The target is a response regulator receiver protein from Nostocales: MNGQPLILVVEENIHNLELLNFHLKTLHYSCICAKQGIKALIVAQTHQPDLIILDMMISDISGGQVIDYLKREKKTAKIPVIAAIPWYLEQNSERLFLTGINGYLTKPYNLKKLELLLSCHLTQLNSSSLL

The starting binder is a 70-residue minibinder: MTEKEKEILAALKLHDKLAAAQMKAFQDFLRKAKADGGNAKKHLKQFLKKYEELQEEVEKVMAWLEKNMN

Every structure here is a prediction, and every verdict on binding comes from scoring a modelled interface, with nothing measured.

The binder lays two helices across the site. At one end, a target helix presents H15, N16, E18, L19 and F22, which meet binder M23, F26, Q27 and F29 from the first helix and L44 from the second. In the middle, target P108 to K112 run from a loop into a helix and face binder A19, Y51, E52, Q55, V58 and E59. At the other end, target W87 lies among binder L12, H15, M62 and L65. Both chains have a histidine at position 15, and mutations always refer to the binder.

The first candidate carries E66H, near the end of the second helix, and ranks better than the start. The glutamate only grazes target Q91, whereas the histidine rests against target W87 and Q91 and hydrogen bonds to Q91. A ring with polar nitrogens plausibly suits this mixed aromatic and polar surface. The gain comes despite the loss of hydrogen bonds from binder H15 to target W87 and from binder Q27 to target H15. E66H is carried forward.

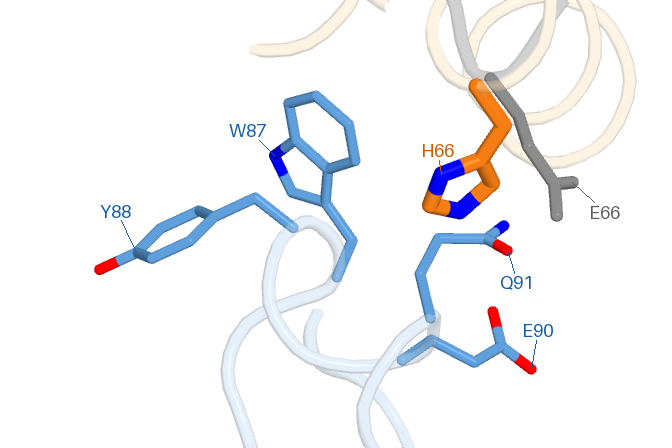
E66H beside target W87, Y88, E90 and Q91, with the old side chain in gray, the new one in orange and target residues in blue. Throughout, dashed lines are the polar contacts of just the one model drawn; the discussion ignores those that don't recur across predictions.

With M23N, in the first helix, predicted binding is weaker than for the best design so far. Methionine lies across target H15, N16 and L19, while asparagine reaches only H15. The shorter, polar side chain probably leaves the hydrophobic L19 less well covered, and M23 stays.

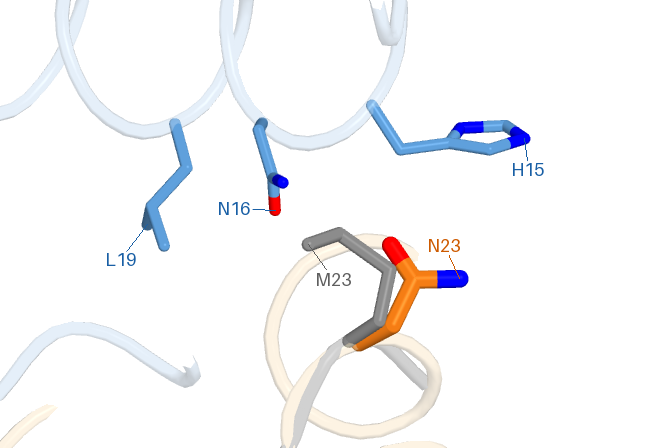
M23N with target H15, N16 and L19.

Q22D, one position earlier, ranks far worse. The glutamine sits against target P108, but the variant cannot be placed reliably on the target, so its contacts are unknown. Aspartate is shorter, charged and less favorable in a helix, and any of these could matter beside a nonpolar proline ring.

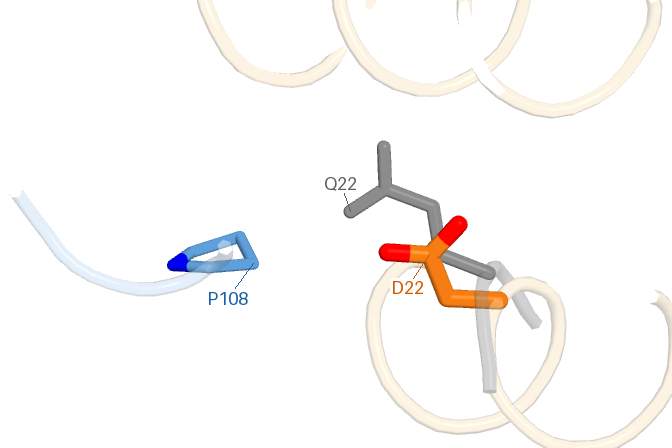
Q22D near target P108, with the variant laid onto the earlier design's pose.

The M23F candidate is far inferior by the score. No dependable bound structure emerges to compare with the methionine's packing on target H15, N16 and L19. Together with the asparagine result, this suggests that the position needs nonpolar reach in a slim, flexible form, which a rigid ring cannot supply.

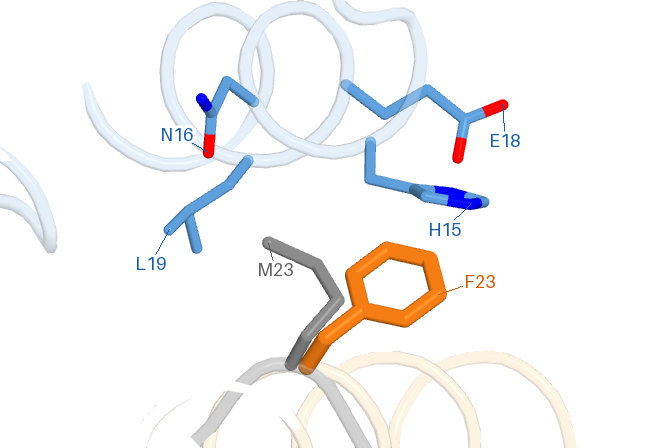
M23F among target H15, N16, E18 and L19.

Predicted binding is much weaker with F26L, in the first helix. The binder's phenylalanine covers target E18, L19 and F22, and with leucine the binding arrangement becomes uncertain. Leucine is hydrophobic too, so the likely loss is the broad, flat ring, which can lie against both aliphatic and aromatic neighbors.

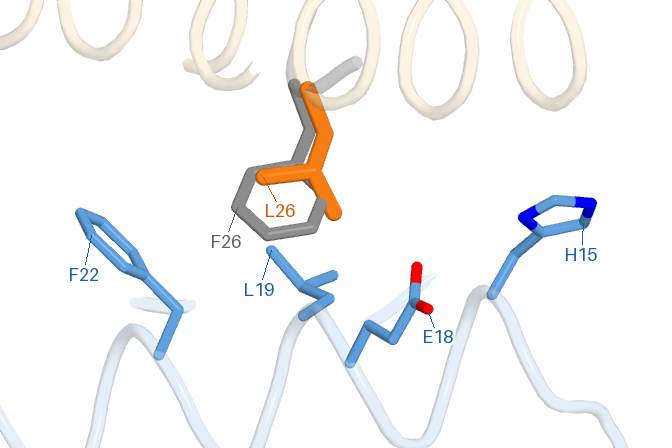
F26L facing target H15, E18, L19 and F22.

H66T ranks worse than the best design so far. Threonine still touches target Q91 but gives up the hydrogen bond to it and the packing against target W87. Neither threonine nor the original glutamate engages that tryptophan, which supports the idea that the histidine ring helps by reaching it. H66 is retained.

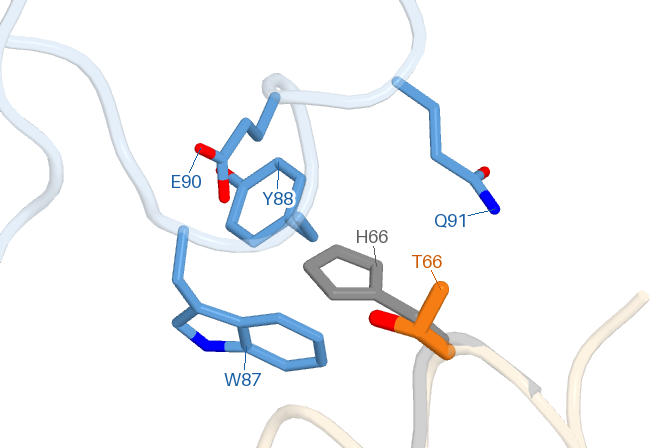
H66T alongside target W87, Y88, E90 and Q91.

A19M, in the first helix, scores as far inferior. Alanine puts its methyl group against target P108, while the methionine variant has no trustworthy placement. When so small a residue already touches the target, there is often little room to spare, and a long side chain may hold the helix away from the loop.

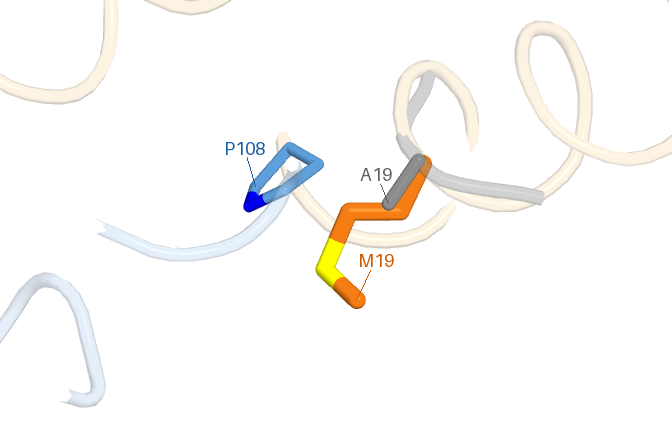
A19M next to target P108.

For F26M, predicted binding is much weaker. The model cannot settle on a complex, so it is unclear whether methionine keeps any of the ring's contacts with target E18, L19 and F22. As with leucine, hydrophobic character alone seems a poor substitute for the size and shape of phenylalanine.

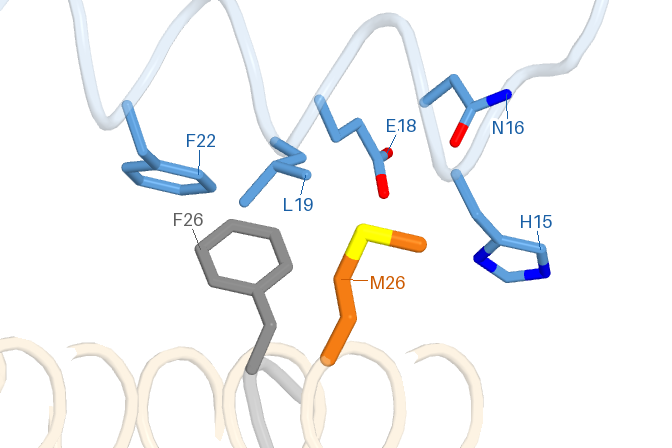
F26M with target H15, N16, E18, L19 and F22.

E52N, in the second helix, is superior by the score. Glutamate lies against target K112 and forms a salt bridge with it, while asparagine keeps the packing without the charge pairing. These contacts do not explain the gain, although exposed salt bridges often contribute little because water solvates both partners well. The best design so far now carries E66H/E52N.

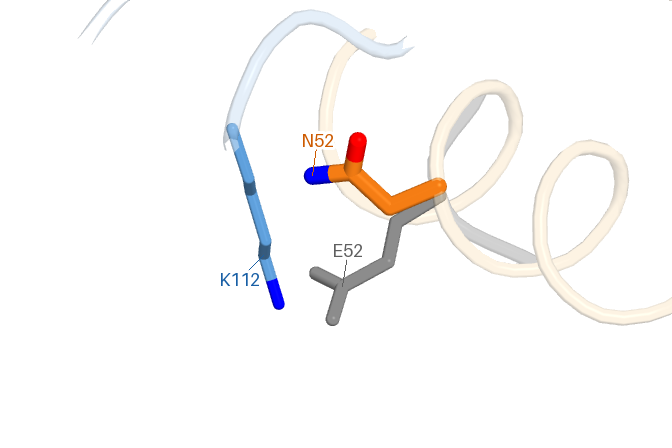
E52N beside target K112.

E59Q, two turns further along, ranks worse. In the best design so far, binder E59 only brushes target N110, and glutamine does the same. Elsewhere, binder M62 gains contact with target T106, and binder H66 gains a hydrogen bond to target E90. The added contacts do not account for a decline, so the lost negative charge is one possible cause.

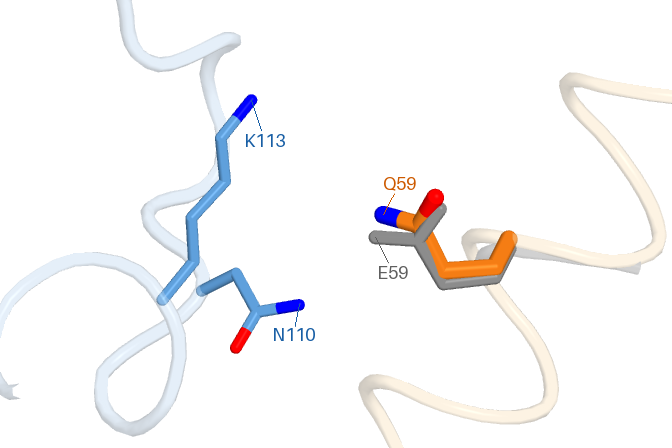
E59Q near target N110 and K113.

With Q22F, the candidate ranks far worse. By now the binder's glutamine makes only glancing contact with target P108, and the phenylalanine variant yields no reliable complex. Both a short acid and a bulky ring fare badly here, suggesting that a neutral, flexible side chain suits this position even when its direct contact is slight.

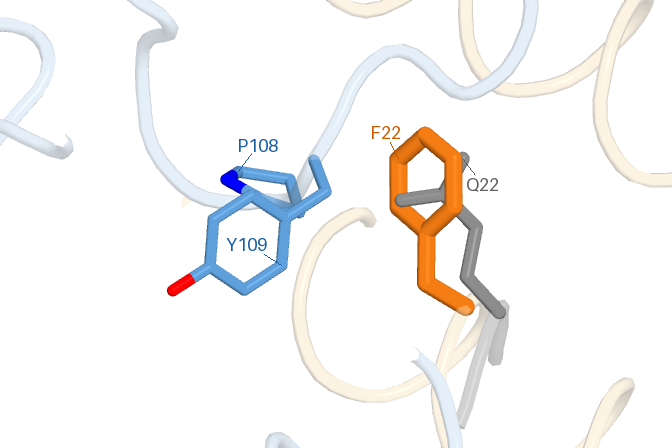
Q22F alongside target P108 and Y109.

E59S makes predicted binding much weaker. The glutamate's light touch on target N110 hardly explains so large a drop, and the serine variant's position is too uncertain to interpret. Glutamine removes the charge, while serine also sacrifices length and helix propensity, which may be why it costs more. E59 stays.

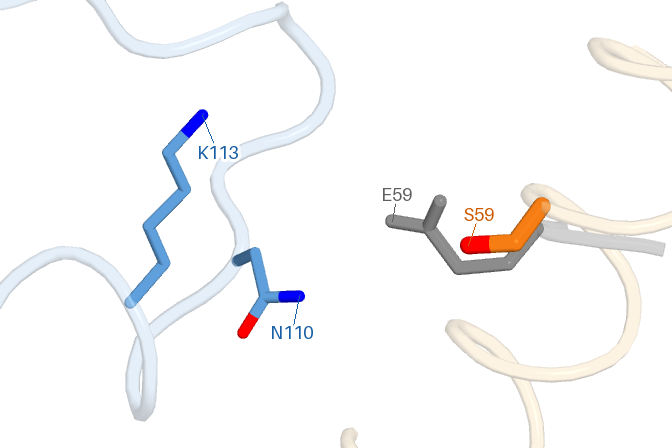
E59S with target N110 and K113.

M62E, in the second helix, ranks far better. Glutamate rests against target W87 just as methionine does, and the differences appear elsewhere. Binder H15 gains contact with target P108, binder A19 loses it, and binder E59 hydrogen bonds to target N110 again, as in the starting design. This suggests a small shift in how the helices sit. The new charge may also suit nearby target K107, although no salt bridge is seen. The best design so far becomes E66H/E52N/M62E.

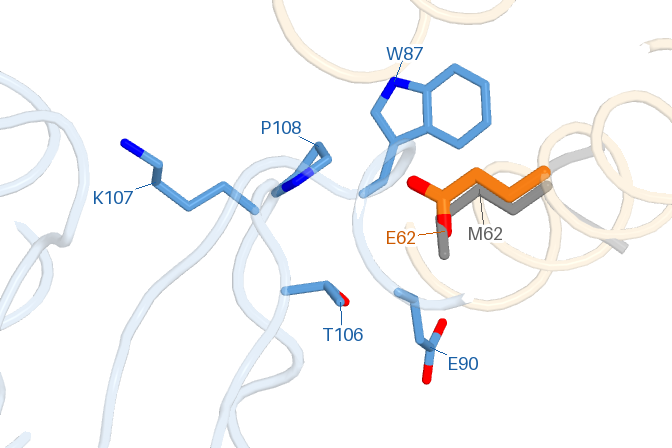
M62E among target W87, E90, T106, K107 and P108.

L30H, in the first helix, is inferior by the score. Neither leucine nor histidine makes consistent contact with the target, so the interface offers no direct explanation. Leucine favors helices and may help to support the neighboring binder residues F26 and F29 in a way that histidine does not.

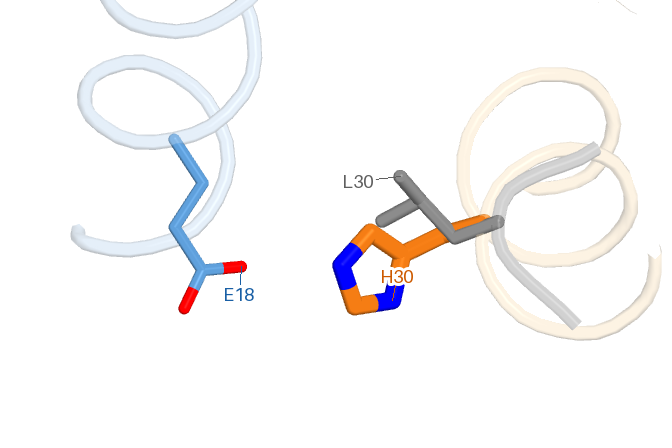
L30H shown with target E18.

Predicted binding is weaker with Q55W, midway along the second helix. Both residues lie against target N110, and tryptophan adds a hydrogen bond to the backbone of target P108. Meanwhile, the hydrogen bond from binder E59 to target N110 disappears. The large ring may disturb the fit around this loop by more than its new bond repays, and Q55 is kept.

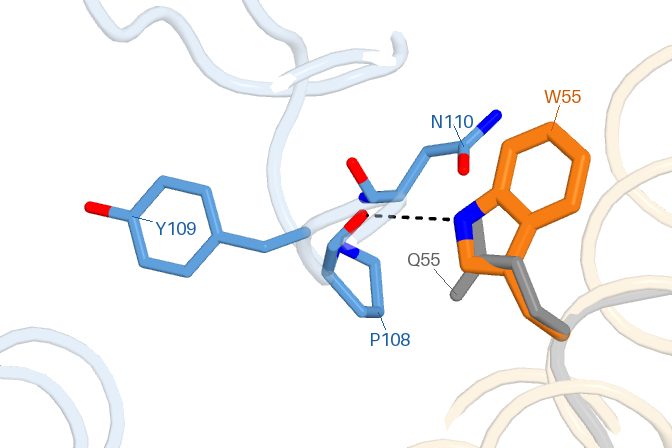
Q55W beside target P108, Y109 and N110.

H15N, in the binder's first helix, ranks far worse. The histidine nestles against target W87 and P108, whereas asparagine scarcely reaches W87 and loses P108. Asparagine can mimic some of histidine's hydrogen bonding, so the result points to the ring's packing surface as the important feature.

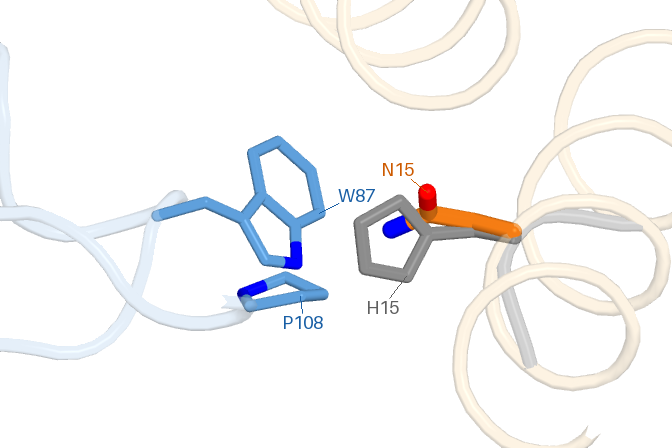
Binder H15N with target W87 and P108.

L44M, early in the second helix, leaves the ranking about the same. Leucine contacts target F22, and methionine keeps that contact while extending to target T26. This edge of the site appears to accept either aliphatic side chain, with no clear reward for the extra reach. L44 remains in place.

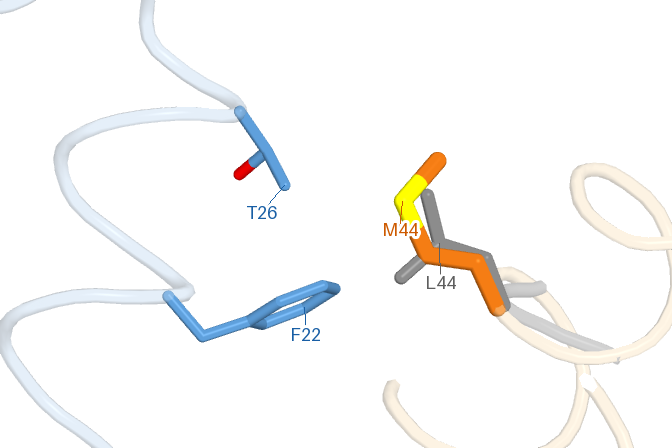
L44M next to target F22 and T26.

The F26K candidate is far inferior by the score. Lysine forms a salt bridge with target E18 and still touches target L19, but the phenylalanine's contact with target F22 is gone. The charge pair apparently cannot replace aromatic packing, a reading that also fits the leucine and methionine results at this position.

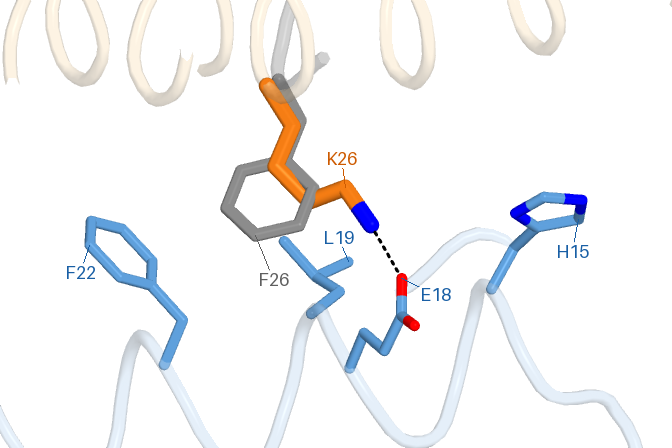
F26K facing target H15, E18, L19 and F22.

The best design overall carries E52N/M62E/E66H, ranks far better than the start and has a confidently predicted interface: MTEKEKEILAALKLHDKLAAAQMKAFQDFLRKAKADGGNAKKHLKQFLKKYNELQEEVEKVEAWLHKNMN

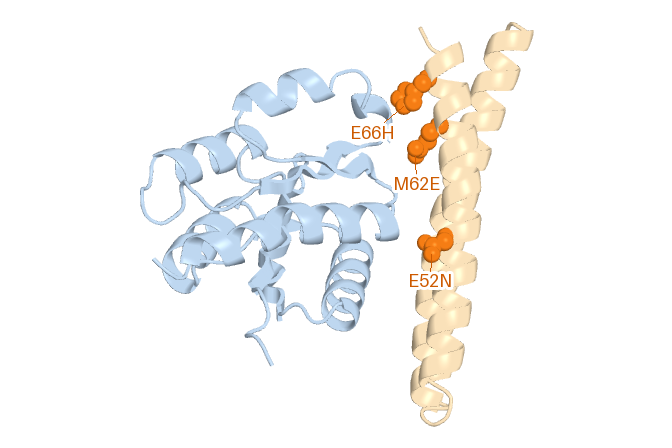
The whole final complex, with the target in pale blue, the binder in pale orange and the side chains that differ from the start as orange spheres.

Against the target helix bearing L19 and F22, the predictions favor nonpolar side chains of particular shapes. Binder position 26 does best with phenylalanine and position 23 with a flexible methionine, while position 44 accepts leucine or methionine. Binder F29 also covers target F22, and binder Y51 spans target L19 and L111 while hydrogen bonding to the backbone of target Y109, though neither binder residue is varied here.

Around target W87, the predictions favor histidine rings at binder positions 15 and 66 and glutamate over methionine at 62, with binder L12 and L65 completing the packing. Along target P108 to K112, they favor a binder with a small alanine at 19, glutamines at 22 and 55, asparagine at 52 and a glutamate at 59 that can reach target N110.

The changes they disfavor in the binder are added bulk at 19, 22, 23 or 55, loss of the ring at 15, 26 or 66, a short polar or acidic residue at 22 or 23, a neutral replacement at 59 and histidine in place of L30. On this target, a new hydrogen bond or salt bridge is not enough to expect stronger binding, particularly when it comes at the cost of an existing fit.